Side-chain swaps in a nanobody against a RelE/ParE family toxin

The target was a RelE/ParE family toxin from a type II toxin-antitoxin system of a Dehalococcoidia bacterium. The site combined its N-terminal loop, the strand that follows and nearby helical surfaces. All effects on binding described here, like the structures behind them, were computed rather than measured.

Target sequence: MLAEVRWTPFADSQYQALTRRFPRARAAIDGALRTIGVAGRQLPVAPNSGGLRTVETRRLASVPHLVLIFSEDSEGVFWVEEIRLLQRPAP

Starting nanobody, numbered sequentially like the target: QVQLVESGGGLVQAGGSLRLSCVVSGSISSSSVMGWYRQAPGKQRELVAAIITEDNTLYVDSVKGRFTISKDNAKKTVYLQMNSLKPEDTADYFCNLRTYTYDTKNVWGQGTQVTVSS

Co-folded model of the target and the binder:
Amino acid sequence: MLAEVRWTPFADSQYQALTRRFPRARAAIDGALRTIGVAGRQLPVAPNSGGLRTVETRRLASVPHLVLIFSEDSEGVFWVEEIRLLQRPAP
Amino acid sequence: QVQLVESGGGLVQAGGSLRLSCVVSGSISSSSVMGWYRQAPGKQRELVAAIITEDNTLYVDSVKGRFTISKDNAKKTVYLQMNSLKPEDTADYFCNLRTYTYDTKNVWGQGTQVTVSS
Repeated sequence: MLAEVRWTPFADSQYQALTRRFPRARAAIDGALRTIGVAGRQLPVAPNSGGLRTVETRRLASVPHLVLIFSEDSEGVFWVEEIRLLQRPAP
Repeated sequence: QVQLVESGGGLVQAGGSLRLSCVVSGSISSSSVMGWYRQAPGKQRELVAAIITEDNTLYVDSVKGRFTISKDNAKKTVYLQMNSLKPEDTADYFCNLRTYTYDTKNVWGQGTQVTVSS
């Protein structure tokens, strides 16, 4: 089932800062958003997280490697809660 | 702006076949997912099939083995081949383009009616 994906204010602020610093990260994040929308319910809930799931961005040259942390609400909408940097891009 | 135009609906006898087409005008992002939804009277619109890539497709269980979604990137067209049609497949069929970006967008066609007579 294809799901709607939305952003919390915190994750939105992180997105703006990250994509200002790394404009090419937009494509990597778009791919992760698609994974959430297409298959998010199939991803495991992290232990002791209160229902959080994660998806990593694809590894691309000169783009930071990120993980998106997301949740599902009672209406089946996915919410990006946080973005974390796993690896800075190679210079 | 992106627009979707469906065609191929009509009246068909049970056991028959139809092919729906959806032509996309405008730009299609690599993060887009296209699909077909249907809505029968008094029911909510439901996903029928979606195509992410030629090798990555989704189907609702009730149509698996009977319906095939495909695309022609050069023509910017998505197809739904519907075989072994049943009266319960009777519905308005809608093409959908969902673009997963920071500002996720949904675009819908106006629909094409499929009526399957017994």

In the starting model, the nanobody's CDR3 set Arg98 against the target's N-terminal loop, Tyr100 between strand and helix, and Tyr102 beside target Trp7. Binder Ser31 and Thr101 rested on target Asp30, while binder Ser30, Val33 and Ile52 gathered around target Arg34. Each mutant was made from, and compared with, the best design so far, called the working design.

The first mutant combined S31K and T101W, and it underperformed badly in silico. Binder Ser31 and Thr101 had both leaned on target Asp30, and with lysine and tryptophan there, no reliable pose emerged. Lysine could in principle pair with aspartate, but the combined bulk may have crowded the interface.

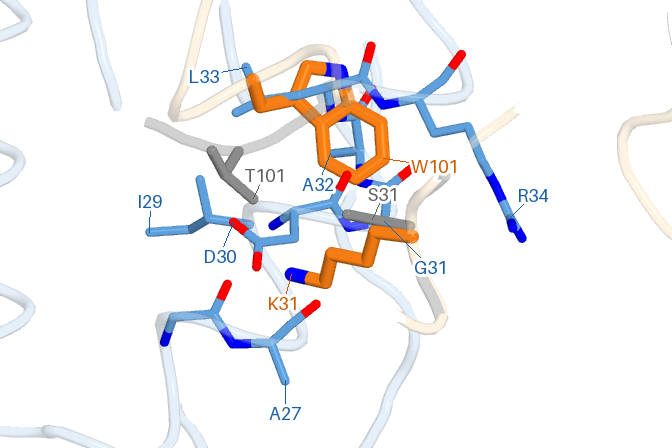
S31K and T101W are overlaid on the earlier pose near target Asp30 and Arg34, with old side chains gray, new ones orange and target residues blue. In every panel, a dashed line is a polar contact in that particular model; the text counts only contacts that most of the models share.

With L58W, R98I and Y102R, predicted affinity increased. Binder Ile98 traded hydrogen bonds to the backbone of target Leu2 and Ala3 for nonpolar contact with Leu2. Binder Arg102 lay against target Trp7 and Tyr15 and formed a salt bridge with Asp12. Binder Trp58 found no steady partner, although framework Tyr37 now met target Met1. No single swap could be credited, and all three entered the working design.

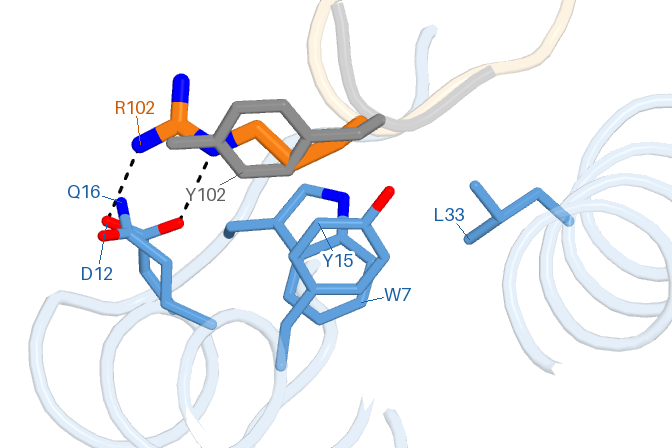
Y102R is shown with target Trp7, Asp12, Tyr15 and Gln16.

The mutant carrying I52E, I98V and Y100F was inferior by the score. Binder Glu52 gained a salt bridge to target Arg34 but left Val38, while binder Val98 still touched target Leu2. Lacking a hydroxyl, binder Phe100 lost the hydrogen bond to the target's Ala3 backbone, along with contact to Val5. These losses may have outweighed the new charge pair.

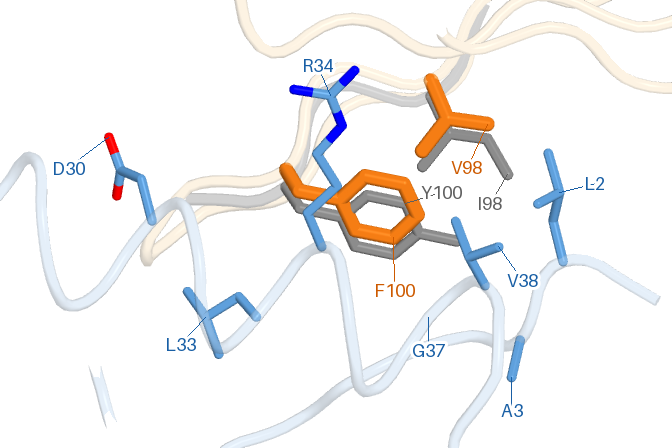
Y100F and I98V appear beside target Leu2, Ala3, Leu33 and Arg34.

S31Q, T53N and Y100V together lowered predicted affinity sharply, and the complex could not be modelled with confidence. Binder Tyr100 had linked target Ala3 and Val5 to the helical Leu33, Arg34 and Gly37. Valine was probably too short for that span, though the other two swaps may have contributed.

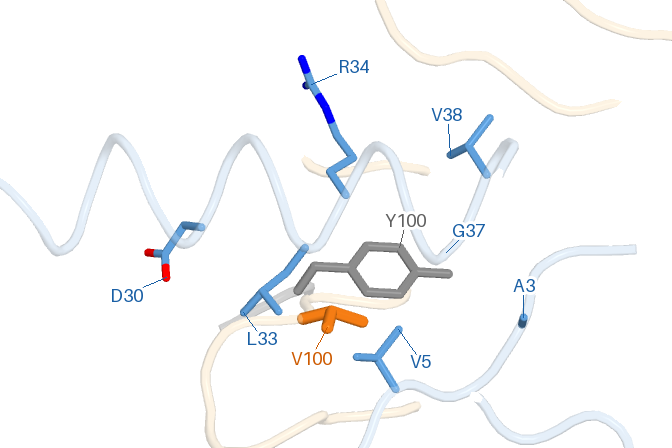
Y100V is overlaid on the earlier pose among target Ala3, Val5, Leu33 and Gly37.

Pairing S31G with Y100L gave a mutant that was far inferior by the score, again without a dependable pose. Leucine offered nonpolar bulk but neither ring nor hydroxyl, and glycine removed the side chain beside target Asp30. Either loss could have mattered.

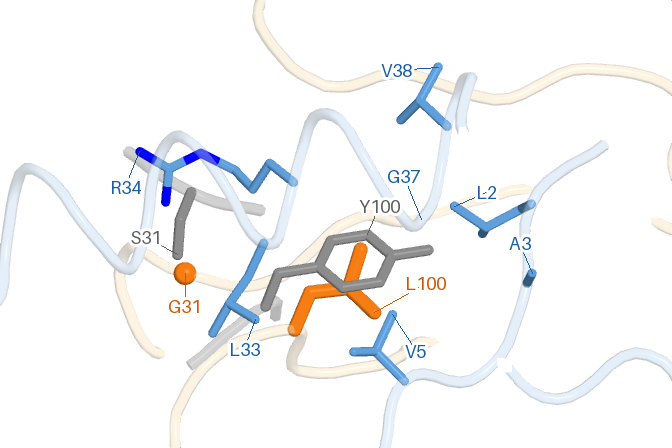
Y100L and S31G are shown with target Ala3, Val5, Leu33 and Arg34.

T53V alone left predicted affinity about the same. Binder Thr53 had only grazed target Arg34. Valine settled against it, but neighboring binder Ile52 lost its own contact with that arginine, suggesting an even exchange. The swap was not kept.

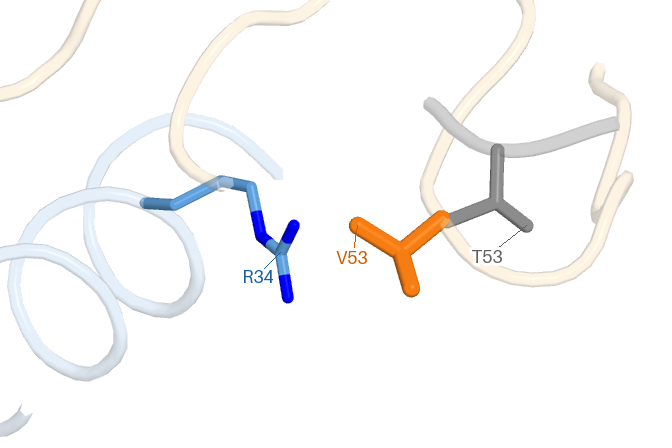
T53V appears next to target Arg34.

The I98K mutant outperformed the working design in silico. Binder Lys98 preserved the contact with target Leu2 and added a salt bridge to Glu4. Lysine's hydrocarbon stem and charged tip plausibly suited this pairing of nonpolar and acidic neighbors. Elsewhere, binder Ser32 gained a backbone hydrogen bond to target Arg34 and binder Arg102 packed against target Asp12, while framework Tyr37 left target Met1. Lys98 was carried forward.

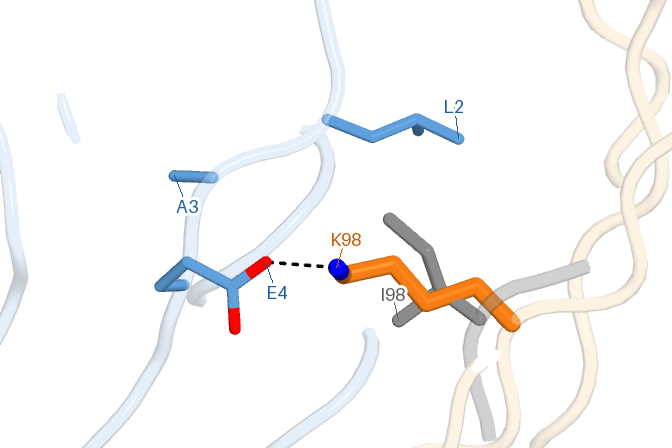
I98K is shown with target Leu2, Ala3 and Glu4.

Next came I52Y, and predicted affinity decreased steeply. Tyrosine touched target Val38 as isoleucine had, but the backbone hydrogen bond from binder Ser32 to target Arg34 disappeared. The larger ring may have disturbed the adjacent CDR1, although this one loss hardly explained so large a drop.

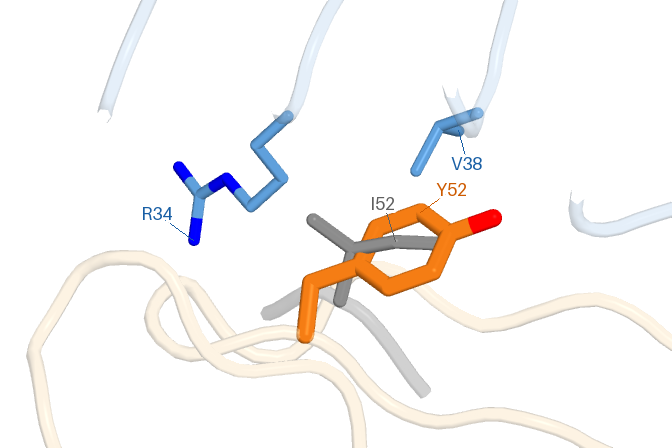
I52Y appears beside target Arg34 and Val38.

A mutant with R102Y and D103R performed on a par with the working design in silico. Binder Tyr102 replaced the salt bridge to target Asp12 with hydrogen bonds to Trp7, Asp12 and Gln16, while binder Arg103 had no stable partner. New contacts from binder Ile52 and Trp58 were perhaps offset by the loss of Lys98's salt bridge and Ser30's hydrogen bond. Neither swap was adopted.

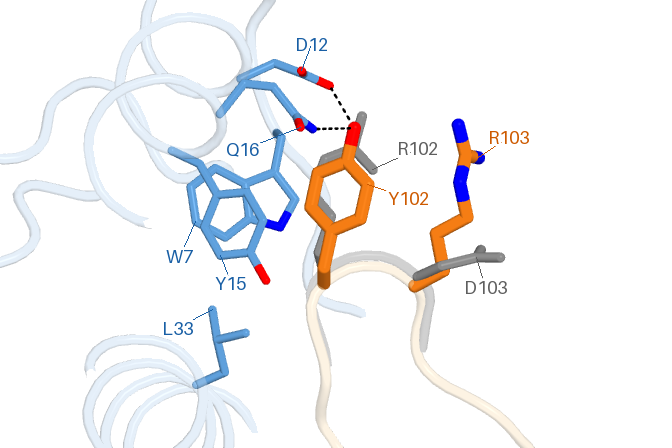
R102Y and D103R are shown with target Trp7, Asp12, Tyr15 and Gln16.

S32T with Y100T underperformed by a wide margin in silico and yielded no trustworthy pose. Threonine at binder position 100 was unlikely to reach from the target helix to Ala3 as tyrosine had. The added methyl at position 32 might also have upset the backbone hydrogen bond to target Arg34.

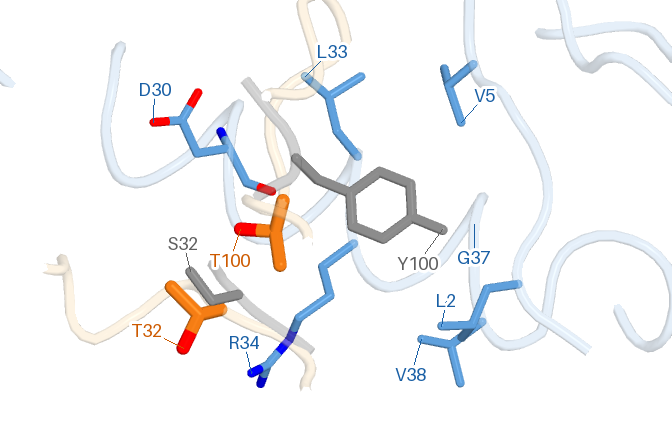
Y100T and S32T are overlaid on the earlier pose near target Val5, Leu33 and Arg34.

On its own, D103R made no appreciable difference to predicted affinity. Neither side chain held a steady contact with the target, which probably explained why reversing the charge was tolerated. Binder Arg102 rearranged its contacts around target Trp7, Asp12 and Gln16, and binder Thr101 left target Asp30. The working design retained Asp103.

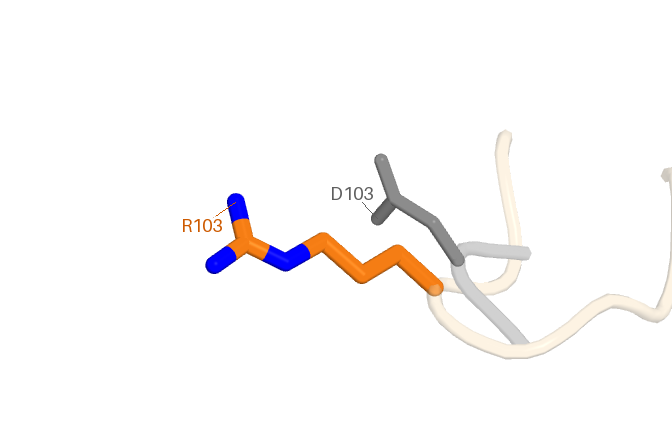
D103R is shown with no target residue close enough to draw.

V33H proved far inferior by the score. Binder Val33 had nestled against target Leu2 and Arg34, and with histidine the nanobody could not be placed confidently. A larger, more polar ring presumably fitted poorly between those side chains.

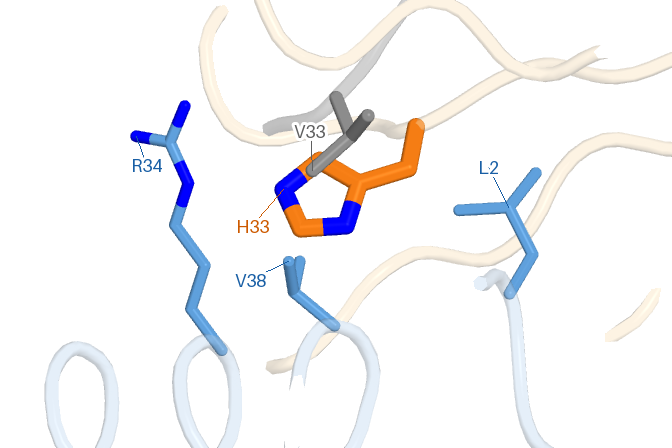
V33H appears among target Leu2, Arg34 and Val38.

Combining S31E and K98R caused a large decrease in predicted affinity. Binder Glu31 formed salt bridges with target Arg34 and Arg58, yet remained against the like-charged Asp30. Binder Arg98 bonded to the backbone of target Leu2 and Ala3 instead of pairing with Glu4, and binder Ser32 lost its hydrogen bond. The new salt bridges apparently could not cover these costs.

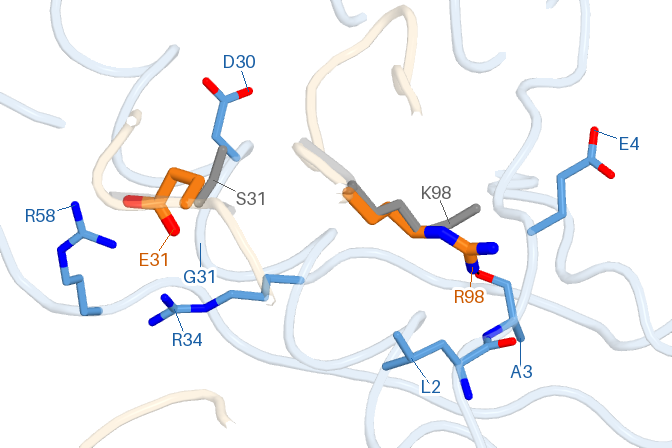
S31E and K98R are shown with target Leu2, Glu4, Asp30, Arg34 and Arg58.

The mutant bearing V33A, Y100F and R102Y underperformed severely in silico, with no convincing pose. Tyrosine at binder position 102 had been tolerated before, so suspicion fell on the smaller side chain facing target Leu2 and Arg34 and on the missing hydroxyl near target Ala3.

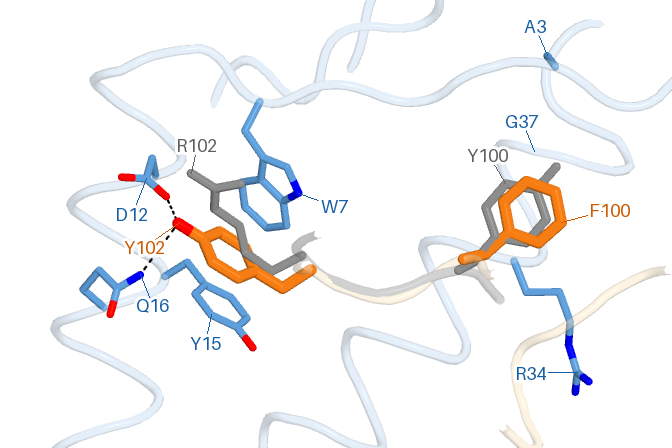
Y100F and R102Y appear with target Ala3, Trp7, Asp12 and Arg34.

When T57A accompanied R102Y, the mutant was superior by the score. Binder Tyr102 lay against target Trp7, Asp12 and Tyr15, exchanging the salt bridge for hydrogen bonds to Asp12 and Gln16. Target Arg34 gained a backbone hydrogen bond from binder Ile52 and lost one from Ser30. Binder position 57 had no steady target contact before or after, and R102Y had been neutral alongside D103R, so the contacts did not fully explain the gain. Both swaps joined the working design.

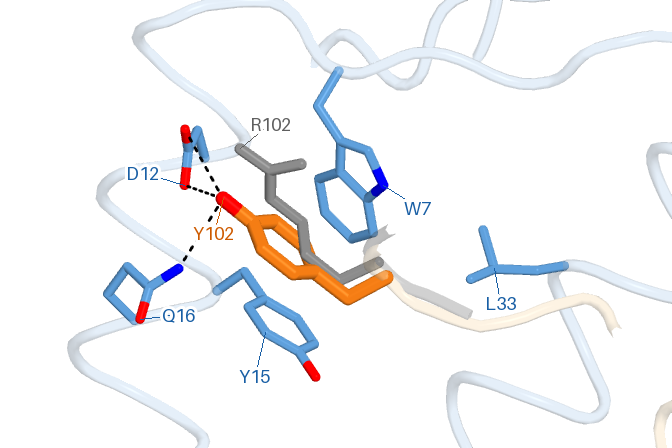
R102Y is shown beside target Trp7, Asp12, Tyr15 and Gln16.

After S32A, predicted affinity decreased. Binder Ala32 merely brushed target Arg34, where serine had made a backbone hydrogen bond. The serine hydroxyl may have supported that local geometry, and new contacts from binder Tyr100 to target Ala3 and binder Tyr102 to target Asp30 did not make up the difference.

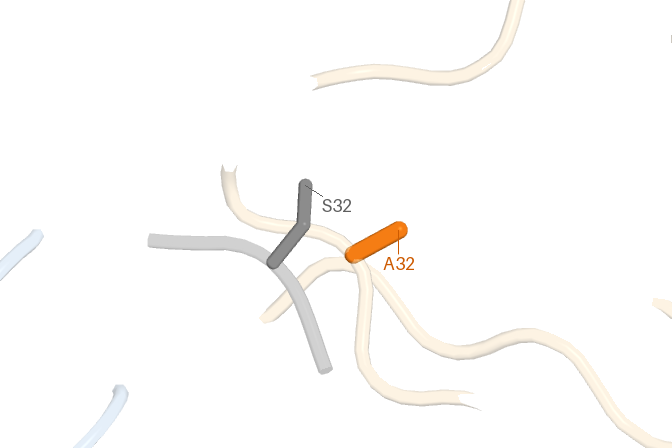
S32A is shown with no target residue near enough to draw.

A50G, T101A and Y102F made a mutant that was markedly inferior by the score and lacked a reliable pose. Each swap trimmed the binder: a methyl near target Leu2, part of the side chain on target Asp30, and the hydroxyl facing target Asp12 and Gln16. Their separate costs could not be told apart.

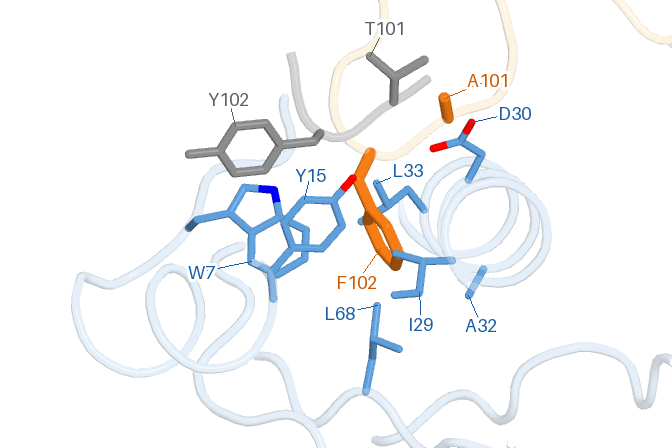
Y102F and T101A are overlaid on the earlier pose near target Trp7, Tyr15 and Asp30.

W58P greatly underperformed in silico. Binder Trp58 by then rested on target Met1, and proline did too, so the contacts offered no explanation. Proline restricts the backbone and lacks an amide hydrogen, and it may have distorted this end of CDR2.

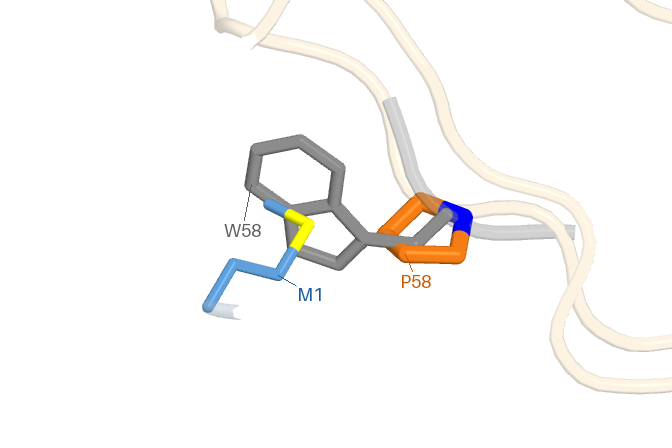
W58P appears beside target Met1.

With S31Y, V33I and I51V, predicted affinity fell sharply, and the pose shifted. Binder Tyr31 met target Tyr15 and Gln16 rather than Asp30. Binder Ile33 still touched target Leu2 and Arg34, but binder Val51 had no steady contact and Ile52 lost target Val38. Extra bulk in CDR1 may have pushed the nanobody aside.

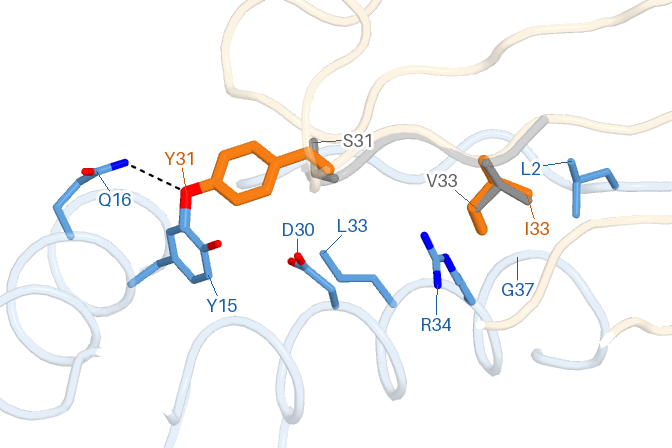
S31Y and V33I are shown near target Leu2, Tyr15, Gln16 and Arg34, with the old binder overlaid on the new pose.

The best design overall differed from the start by T57A, L58W and R98K, with position 102 back at tyrosine. Its predicted affinity was far higher than the starting nanobody's, and its interface was modelled with confidence.

Final sequence: QVQLVESGGGLVQAGGSLRLSCVVSGSISSSSVMGWYRQAPGKQRELVAAIITEDNAWYVDSVKGRFTISKDNAKKTVYLQMNSLKPEDTADYFCNLKTYTYDTKNVWGQGTQVTVSS

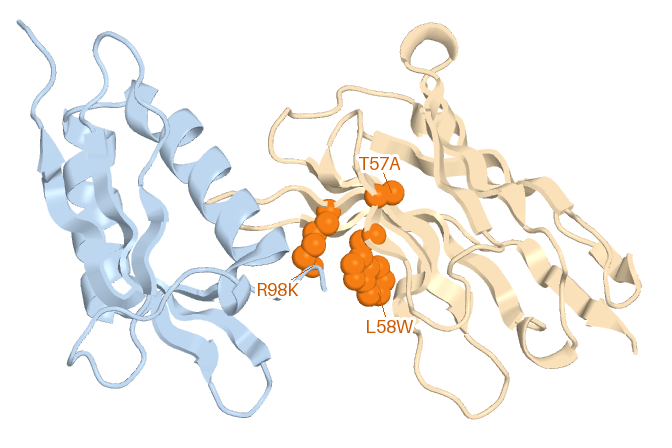
The final complex is shown with the target pale blue, the binder pale orange and side chains that differ from the start as orange spheres.

Against this target, the predictions favored a CDR3 built around Tyr100, whose ring and hydroxyl joined the target's helix, strand and Ala3 backbone. Every mutant that replaced it fared worse, although each carried other swaps too. At binder position 98, lysine beat isoleucine beside target Leu2 and Glu4, though its salt bridge was absent from the final model. Position 102 accepted tyrosine or arginine, both able to lie on target Trp7 and Tyr15 while offering a polar group to Asp12.

Around target Asp30, Arg34 and Val38, the predictions favored modest side chains on the binder: serine at 32, valine at 33, isoleucine at 52 and, judging only from combined swaps, small polar residues at 31 and 101. Valine at 53 and arginine at 103 made little difference. The swaps to avoid were histidine at 33, tyrosine at 52, alanine at 32 and proline at 58, along with added salt bridges that came at the expense of existing packing and hydrogen bonds.